The target is the cell division protein ZapA from Candidatus Cloacimonadota. The site spans its N-terminal strands, the adjoining loops and helix, and a long helical stretch toward the C terminus.

Target sequence: MQTVEVEIFGRKFRLRTDDTAKTNAVVAAINAQLQNLQDLYEDLDFTKLLLLMALKQQEKINDLNHKNELLNTDIKKMNAMIGQIIGDA

Starting minibinder, 91 residues: HDPNELTFKIVSEKLLAINEDILIGLVKQLKIEVAILLELMKKQKEGSTPKIERQIAEAKRKVRKTHRKVLATKAKIEKLQQEIKESFKAN

The two are predicted to dock like this:
């Protein structure tokens, strides 16, 4: 775990991460998304822009969690198949 | 809710979502690579040649590589989920 200082819409935050490059890429994407939302909703402050973005992301997270459950089943089947084909054969 | 706390939650959940999206792509890639390997093994049973043996060795290498990435990404997701869960318990 490392501490990285990031900037989100002019505000500085210290984040703990085990992948600094990926975390910086996520922060850059968040800044781009916040800028797009500010362009659409010029009268929203930082807190309201974050809340709107959080609500949109929660919907995506719910979809991804469902897909993750299906993926875990697929991964268990693939682990068994690969073990039979490669690991022991 | 504190904007700093909300910001940390958004970043953490975004990182989780990115790794889950990566996992989806890796599993799709792995399925394709396993299908190729199985087809080559089927051809080997019909008549093994040095060319087929080299193709199988390469296909196994690709499957092993992608399989390791799947397992590593899954482990990272599980670690992130546990860290998020522990963060909520501390509050």
């Amino acid at each position: 775990m490392q501490t990285v200082e990031v900037e989100i819409f002019g505000r500085k935050f210290r984040l703990r991460t085990d992948d600094t490059a990926k975390t910086n890429a996520v922060v850059a994407a968040i800044n781009a998304q916040l800028q797009n939302l500010q362009d659409l909703y010029e009268d929203l402050d930082f807190t309201k822009l974050l809340l709107l973005m959080a609500l949109k992301q929660q919907e995506k997270i719910n979809d991804l969690n469902h897909k993750n459950e299906l993926l875990n089943t697929d991964i268990k089947k693939m682990n068994a198949m690969i073990g039979q084909i490669i690991g022991d054969a | 809710h504190d904007p700093n706390e909300l910001t940390f939650k958004i970043v953490s959940e975004k990182l989780l979502a990115i790794n889950e999206d990566i996992l989806i792509g890796l599993v799709k890639q792995l399925k394709i690579e396993v299908a190729i390997l199985l087809e080559l093994m089927k051809k080997q049973k019909e008549g093994s040649t040095p060319k087929i043996e080299r193709q199988i060795a390469e296909a196994k290498r690709k499957v092993r590589k992608t399989h390791r990435k799947v397992l590593a990404t899954k482990a990272k997701i599980e670690k992130l989920q546990q860290e998020i869960k522990e963060s909520f318990k501390a509050n």

All structures and changes in binding are computed, not measured. Each step is compared with the reference, the best design so far. Residues belong to the binder unless labelled as the target's.

Step 1 makes I18L+K74S, one substitution in each of two binder helices. The starting design cannot be placed reliably on the target, so its contacts are unknown. The variant is predicted to bind about as tightly as the start, which remains the reference. Its placement is also uncertain.

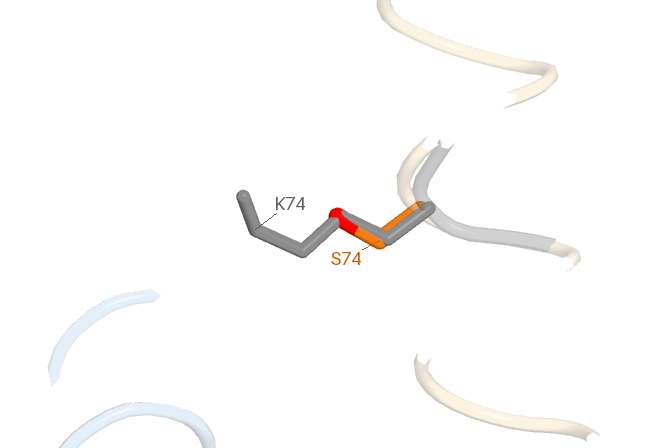
K74S, with the old binder laid onto the new pose, the old side chain gray and the new orange; target residues, elsewhere blue, are too distant to draw. Dashes in these pictures mark polar contacts in a single prediction; the text counts only contacts that most of the models share.

Step 2 makes E13W in the first helix, again with no known prior contacts. Relative to the reference, it probably binds far better, and it is carried forward. W13 rests against target I61 and L64. The large indole likely buries a nonpolar patch that a charged glutamate suits poorly.

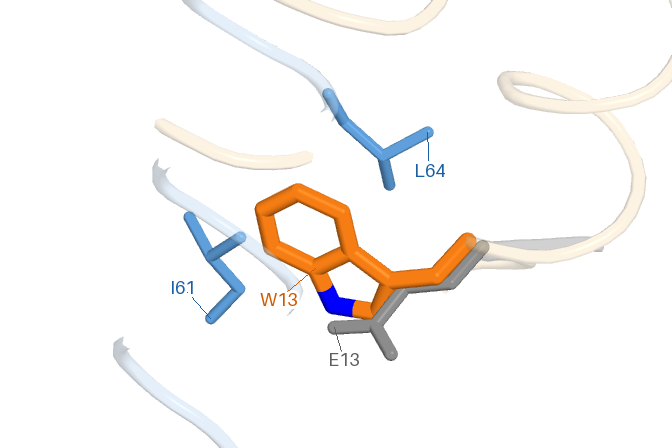
E13W with target I61 and L64, the old binder laid onto the new pose.

Step 3 makes I10P+E20I. Loop residue I10 touches target D19 and K22 and forms a backbone hydrogen bond to target D18, while E20 lies against target L64 and K67. Carrying both substitutions, the binder is expected to attach more firmly, and it becomes the reference.

The new side chains keep the same packing partners. Target L64 gains contacts with L16 and A17 of the binder, and E5 reaches target L15, although backbone hydrogen bonds from position 10 to target D18 and from L6 to target R14 are lost. Isoleucine may extend the hydrophobic cluster around target L64, and proline may stiffen the loop, but neither effect is isolated.

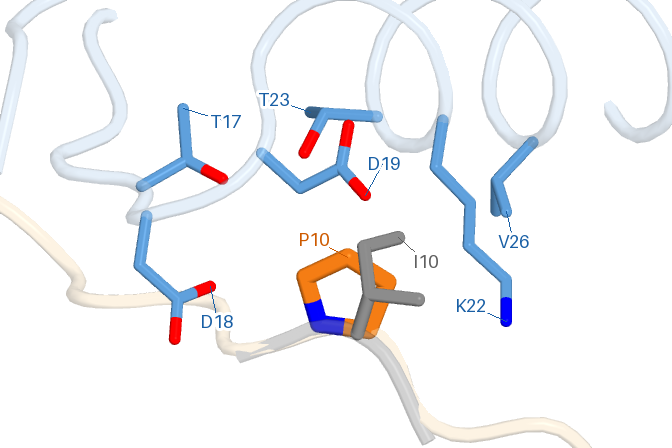
I10P with target T17, D18, D19, K22, T23 and V26.

Step 4 makes F8S in the loop. F8 sits against target T23 and V26, and its backbone hydrogen-bonds to target R16 and T17. The predicted affinity trails that of the reference, so F8 stays. Serine keeps only the bond to target R16. Nearby, E5 loses its salt bridge to target R14 and its contact with target L15, and K9 leaves target M1, though L6 regains its bond to target R14. The aromatic ring probably seats the loop in a way that small, polar serine cannot.

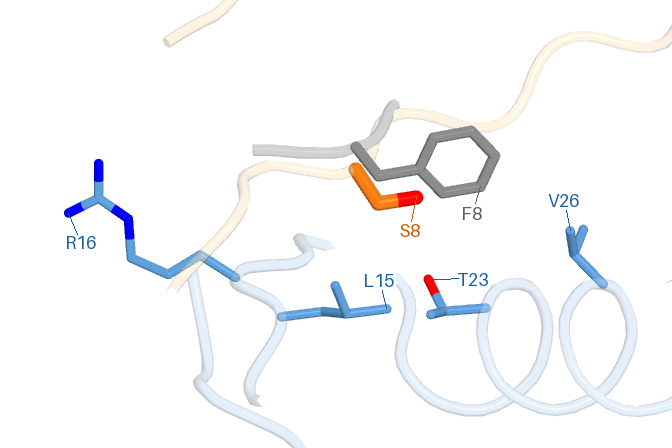
F8S with target L15, R16, T23 and V26.

Step 5 makes E5V+L23G. E5 lies along target R14, L15 and R16, with a salt bridge to target R14 and a hydrogen bond to target T3. L23, in the first helix, touches target L71 and I75. In silico the pair looks like an upgrade, and it becomes the reference.

V5 keeps the strand packing without the polar bonds, and G23 only grazes target L71. D21 gains a salt bridge to target K67 and H67 settles against target N79, while V27 loses packing with target I75 and K31 with target D74. Valine may suit the strand, or removing the leucine may let the helices resettle; the two cannot be separated here.

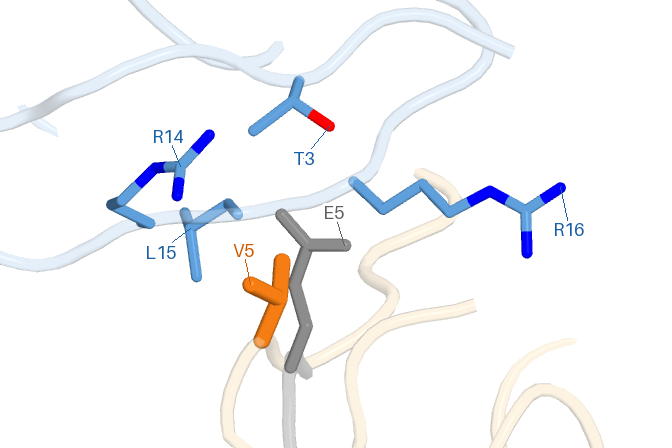
E5V with target T3, R14, L15 and R16.

Step 6 makes I24K+H67M. I24 contacts target L71, while H67, in the second helix, hydrogen-bonds to target N79 and touches target N79, I82 and A89. The variant is modelled to bind about as tightly as the reference and is not kept. K24 only brushes target K67 and L71, M67 retains packing with target N79 and I82, and the D21 salt bridge disappears. The contacts do not explain why these losses cost so little.

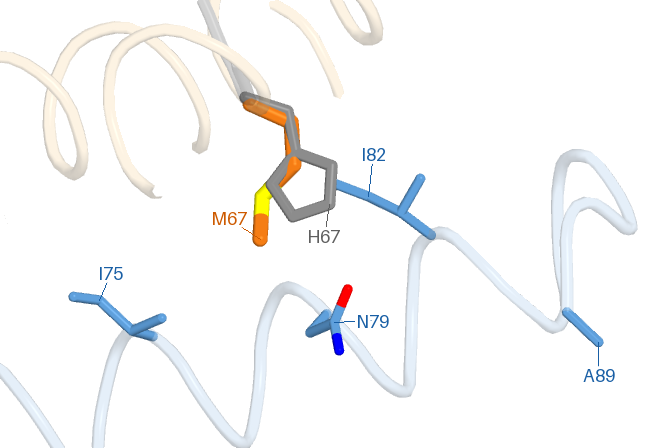
H67M with target I75, N79, I82 and A89.

Step 7 makes V5I, where valine lies along target R14, L15 and R16. Relative to the reference, it probably binds the same, so V5 stays. Isoleucine meets the same residues, suggesting that its extra carbon buries little more surface.

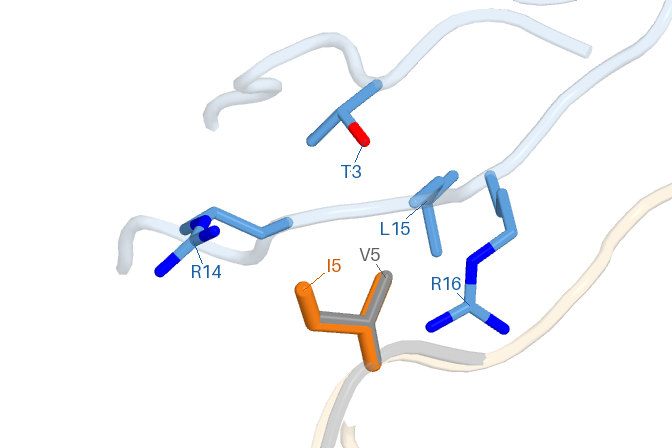
V5I with target T3, R14, L15 and R16.

Step 8 makes K60Y at a second-helix position touching target I86. With tyrosine, the binder is expected to attach with about equal firmness, and K60 stays. Y60 keeps that contact and the V11 backbone gains a hydrogen bond to target K22, but L37 and V63 lose their packing, which may offset any gain.

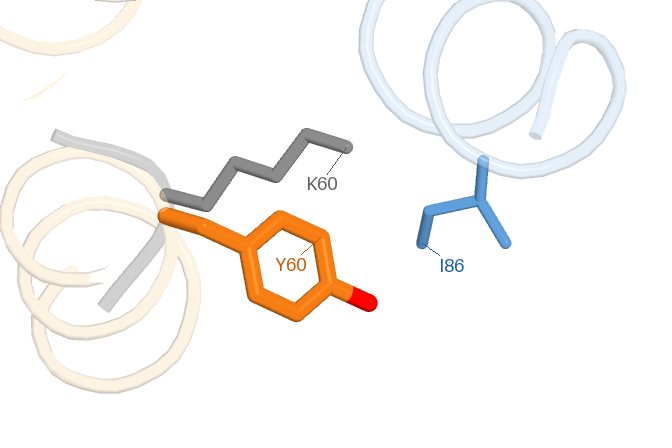
K60Y with target I86.

Step 9 makes V63T, where valine meets target I82 and I86. The computed affinity roughly equals that of the reference, which stands. Threonine keeps both contacts, probably because it shares valine's branched shape.

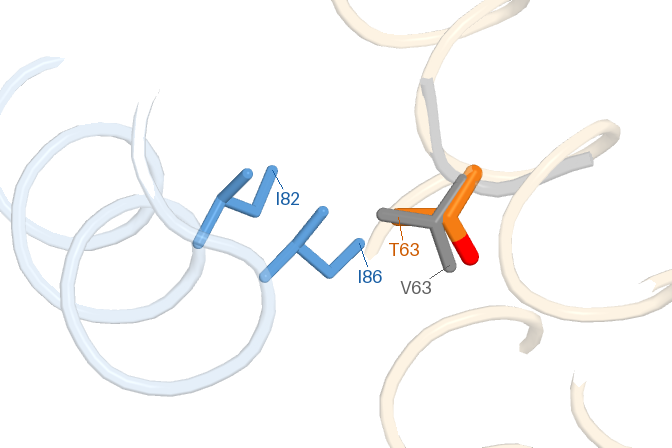
V63T with target I82 and I86.

Step 10 makes L37F in the first helix, where leucine rests on target I85 and I86. In silico the substitution looks neutral, and it is set aside. F37 holds both partners, but V34 loses target M81 and M41 loses target I85, so the ring may merely displace neighbouring packing.

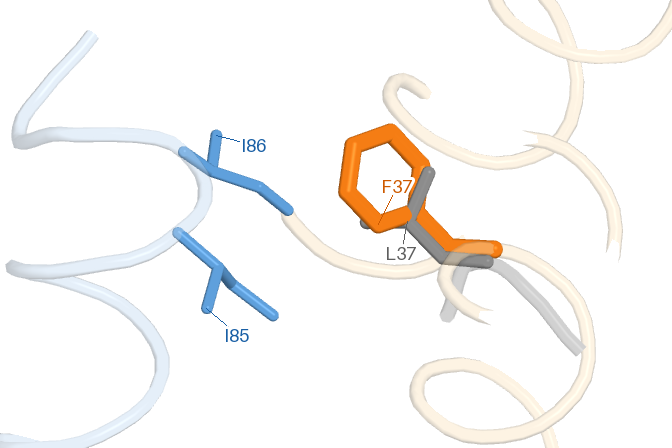
L37F with target I85 and I86.

Step 11 makes V34T, where valine touches target M78, M81 and I82. This variant is predicted to bind about as tightly as the reference, and V34 stays. T34 keeps the methionines but loses target I82. Similar shape again seems to make a hydroxyl tolerable.

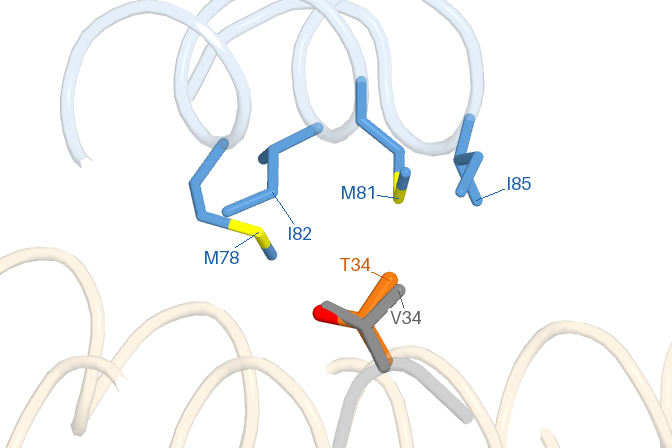
V34T with target M78, M81, I82 and I85.

Step 12 makes V5L+K74M. V5 lines target R14, L15 and R16, and K74 leans on target I75. The pair probably binds the same as the reference and is not adopted. L5 keeps the strand contacts and M74 adds target L71, while H67 loses packing with target N79. Lysine's aliphatic stem may already supply enough nonpolar contact.

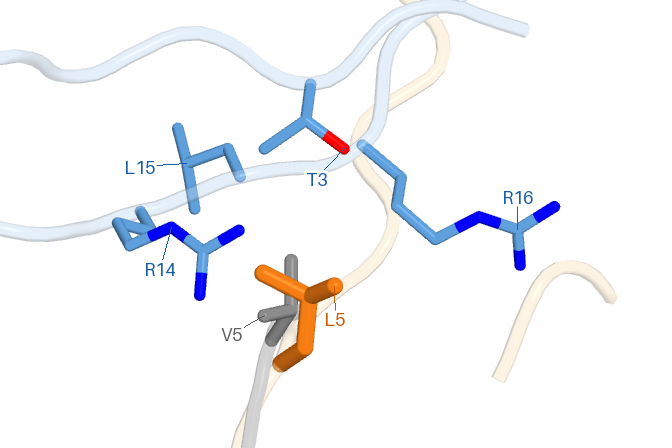
V5L with target T3, R14, L15 and R16.

Step 13 makes L37F+I77V. L37 contacts target I85 and I86, whereas I77 only skims target N68 and L71. Carrying both, the binder is expected to hold about as firmly, leaving the reference unchanged. F37 keeps its partners, M41 again loses target I85, and V77 skims only target N68. Position 77 is probably too peripheral for this trimming to matter.

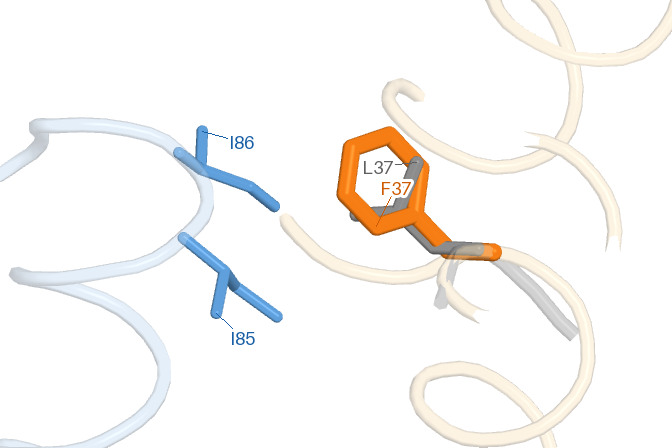
L37F with target I85 and I86.

Step 14 makes L71F in the binder's second helix, where leucine lightly touches target I75 and N79. Predicted affinity about matches that of the reference, so leucine stays. F71 has no persistent target contact, suggesting that the added bulk falls outside the interface.

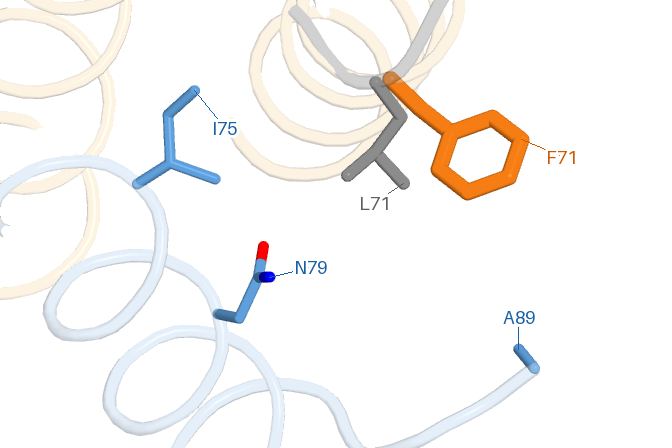
L71F with target I75, N79 and A89.

Step 15 makes V70I, where valine sits against target I75. By computation this looks like an even trade, and V70 stays. I70 keeps the contact, while V34 loses packing with target M78 and H67 with target N79. The larger side chain apparently fits without adding anything useful.

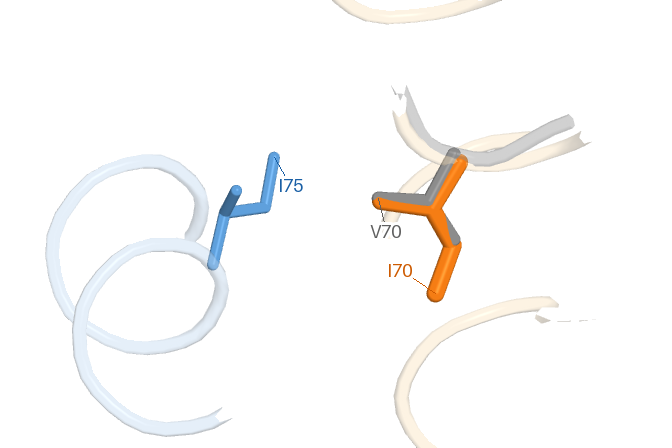
V70I with target I75.

Step 16 makes V63Y, at the valine touching target I82 and I86. The variant is modelled to bind about as tightly as the reference and is not retained. Y63 touches only target I82, and M41, K60 and H67 lose packing. The contacts alone do not account for this tolerance.

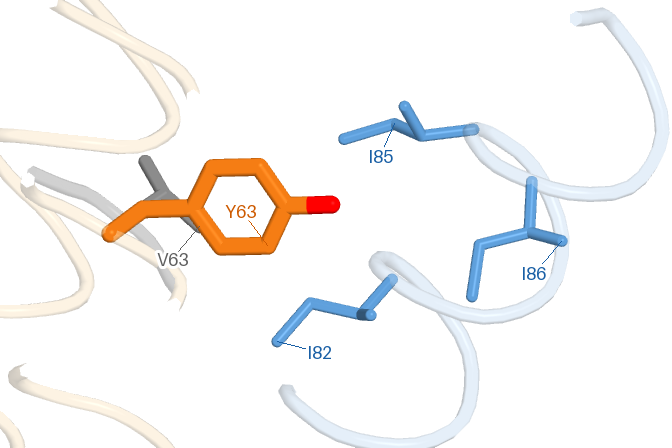
V63Y with target I82, I85 and I86.

Step 17 makes R64K, where arginine forms a salt bridge with target D88. Relative to the reference, it probably binds the same, and R64 stays. K64 instead lies against target I86. The bridge also vanishes with V5I, V34T and L71F at no clear predicted cost, so it likely contributes little.

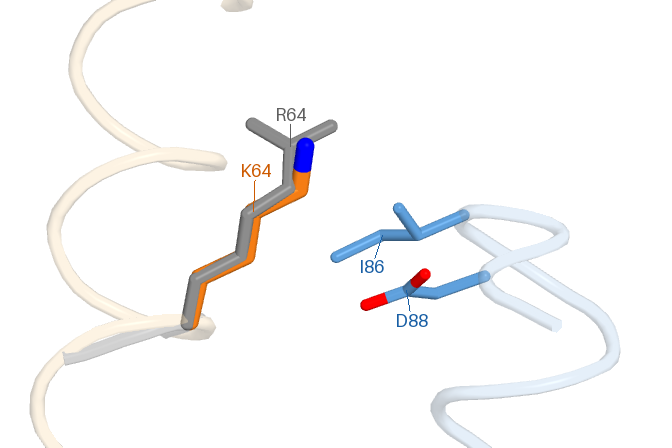
R64K with target I86 and D88.

Step 18 makes K9Y in the loop, where lysine touches target M1 and D18. Carrying it, the binder is expected to attach about as firmly, so K9 stays. Y9 meets the same loop residues, which may offer no pocket for a ring.

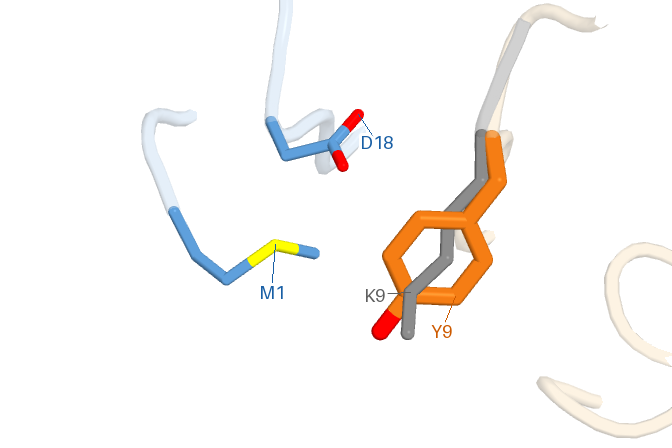
K9Y with target M1 and D18.

The best design overall is the reference set in step 5, carrying E5V+I10P+E13W+E20I+L23G. It is predicted to bind far better than the start, with a confidently modelled interface.

Final sequence: HDPNVLTFKPVSWKLLAINIDIGIGLVKQLKIEVAILLELMKKQKEGSTPKIERQIAEAKRKVRKTHRKVLATKAKIEKLQQEIKESFKAN

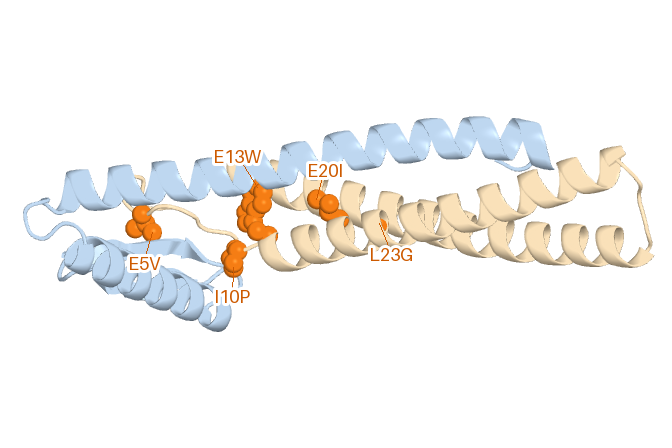
The final complex, with the target pale blue, the binder pale orange and side chains that differ from the start as orange spheres.

The predictions favor a binder that covers target I61 and L64 with nonpolar side chains, above all W13, with L16, A17 and I20 gathered around target L64. They also favor a loop that pairs with the target strand through the backbones of L6 and F8 and sets the F8 ring against target T23 and V26. Valine or a similar aliphatic residue suits position 5, although V5, P10, I20 and G23 show gains only as members of pairs.

Further along, I24, L30, V34, L37, V63 and V70 cover the target's hydrophobic stripe from L71 to I86. Extra bulk brings no predicted gain where it is tried there, and the flanking D21 and R64 salt bridges appear dispensable. The choices the predictions most clearly disfavor are glutamate at position 13 and a small polar residue such as serine at position 8.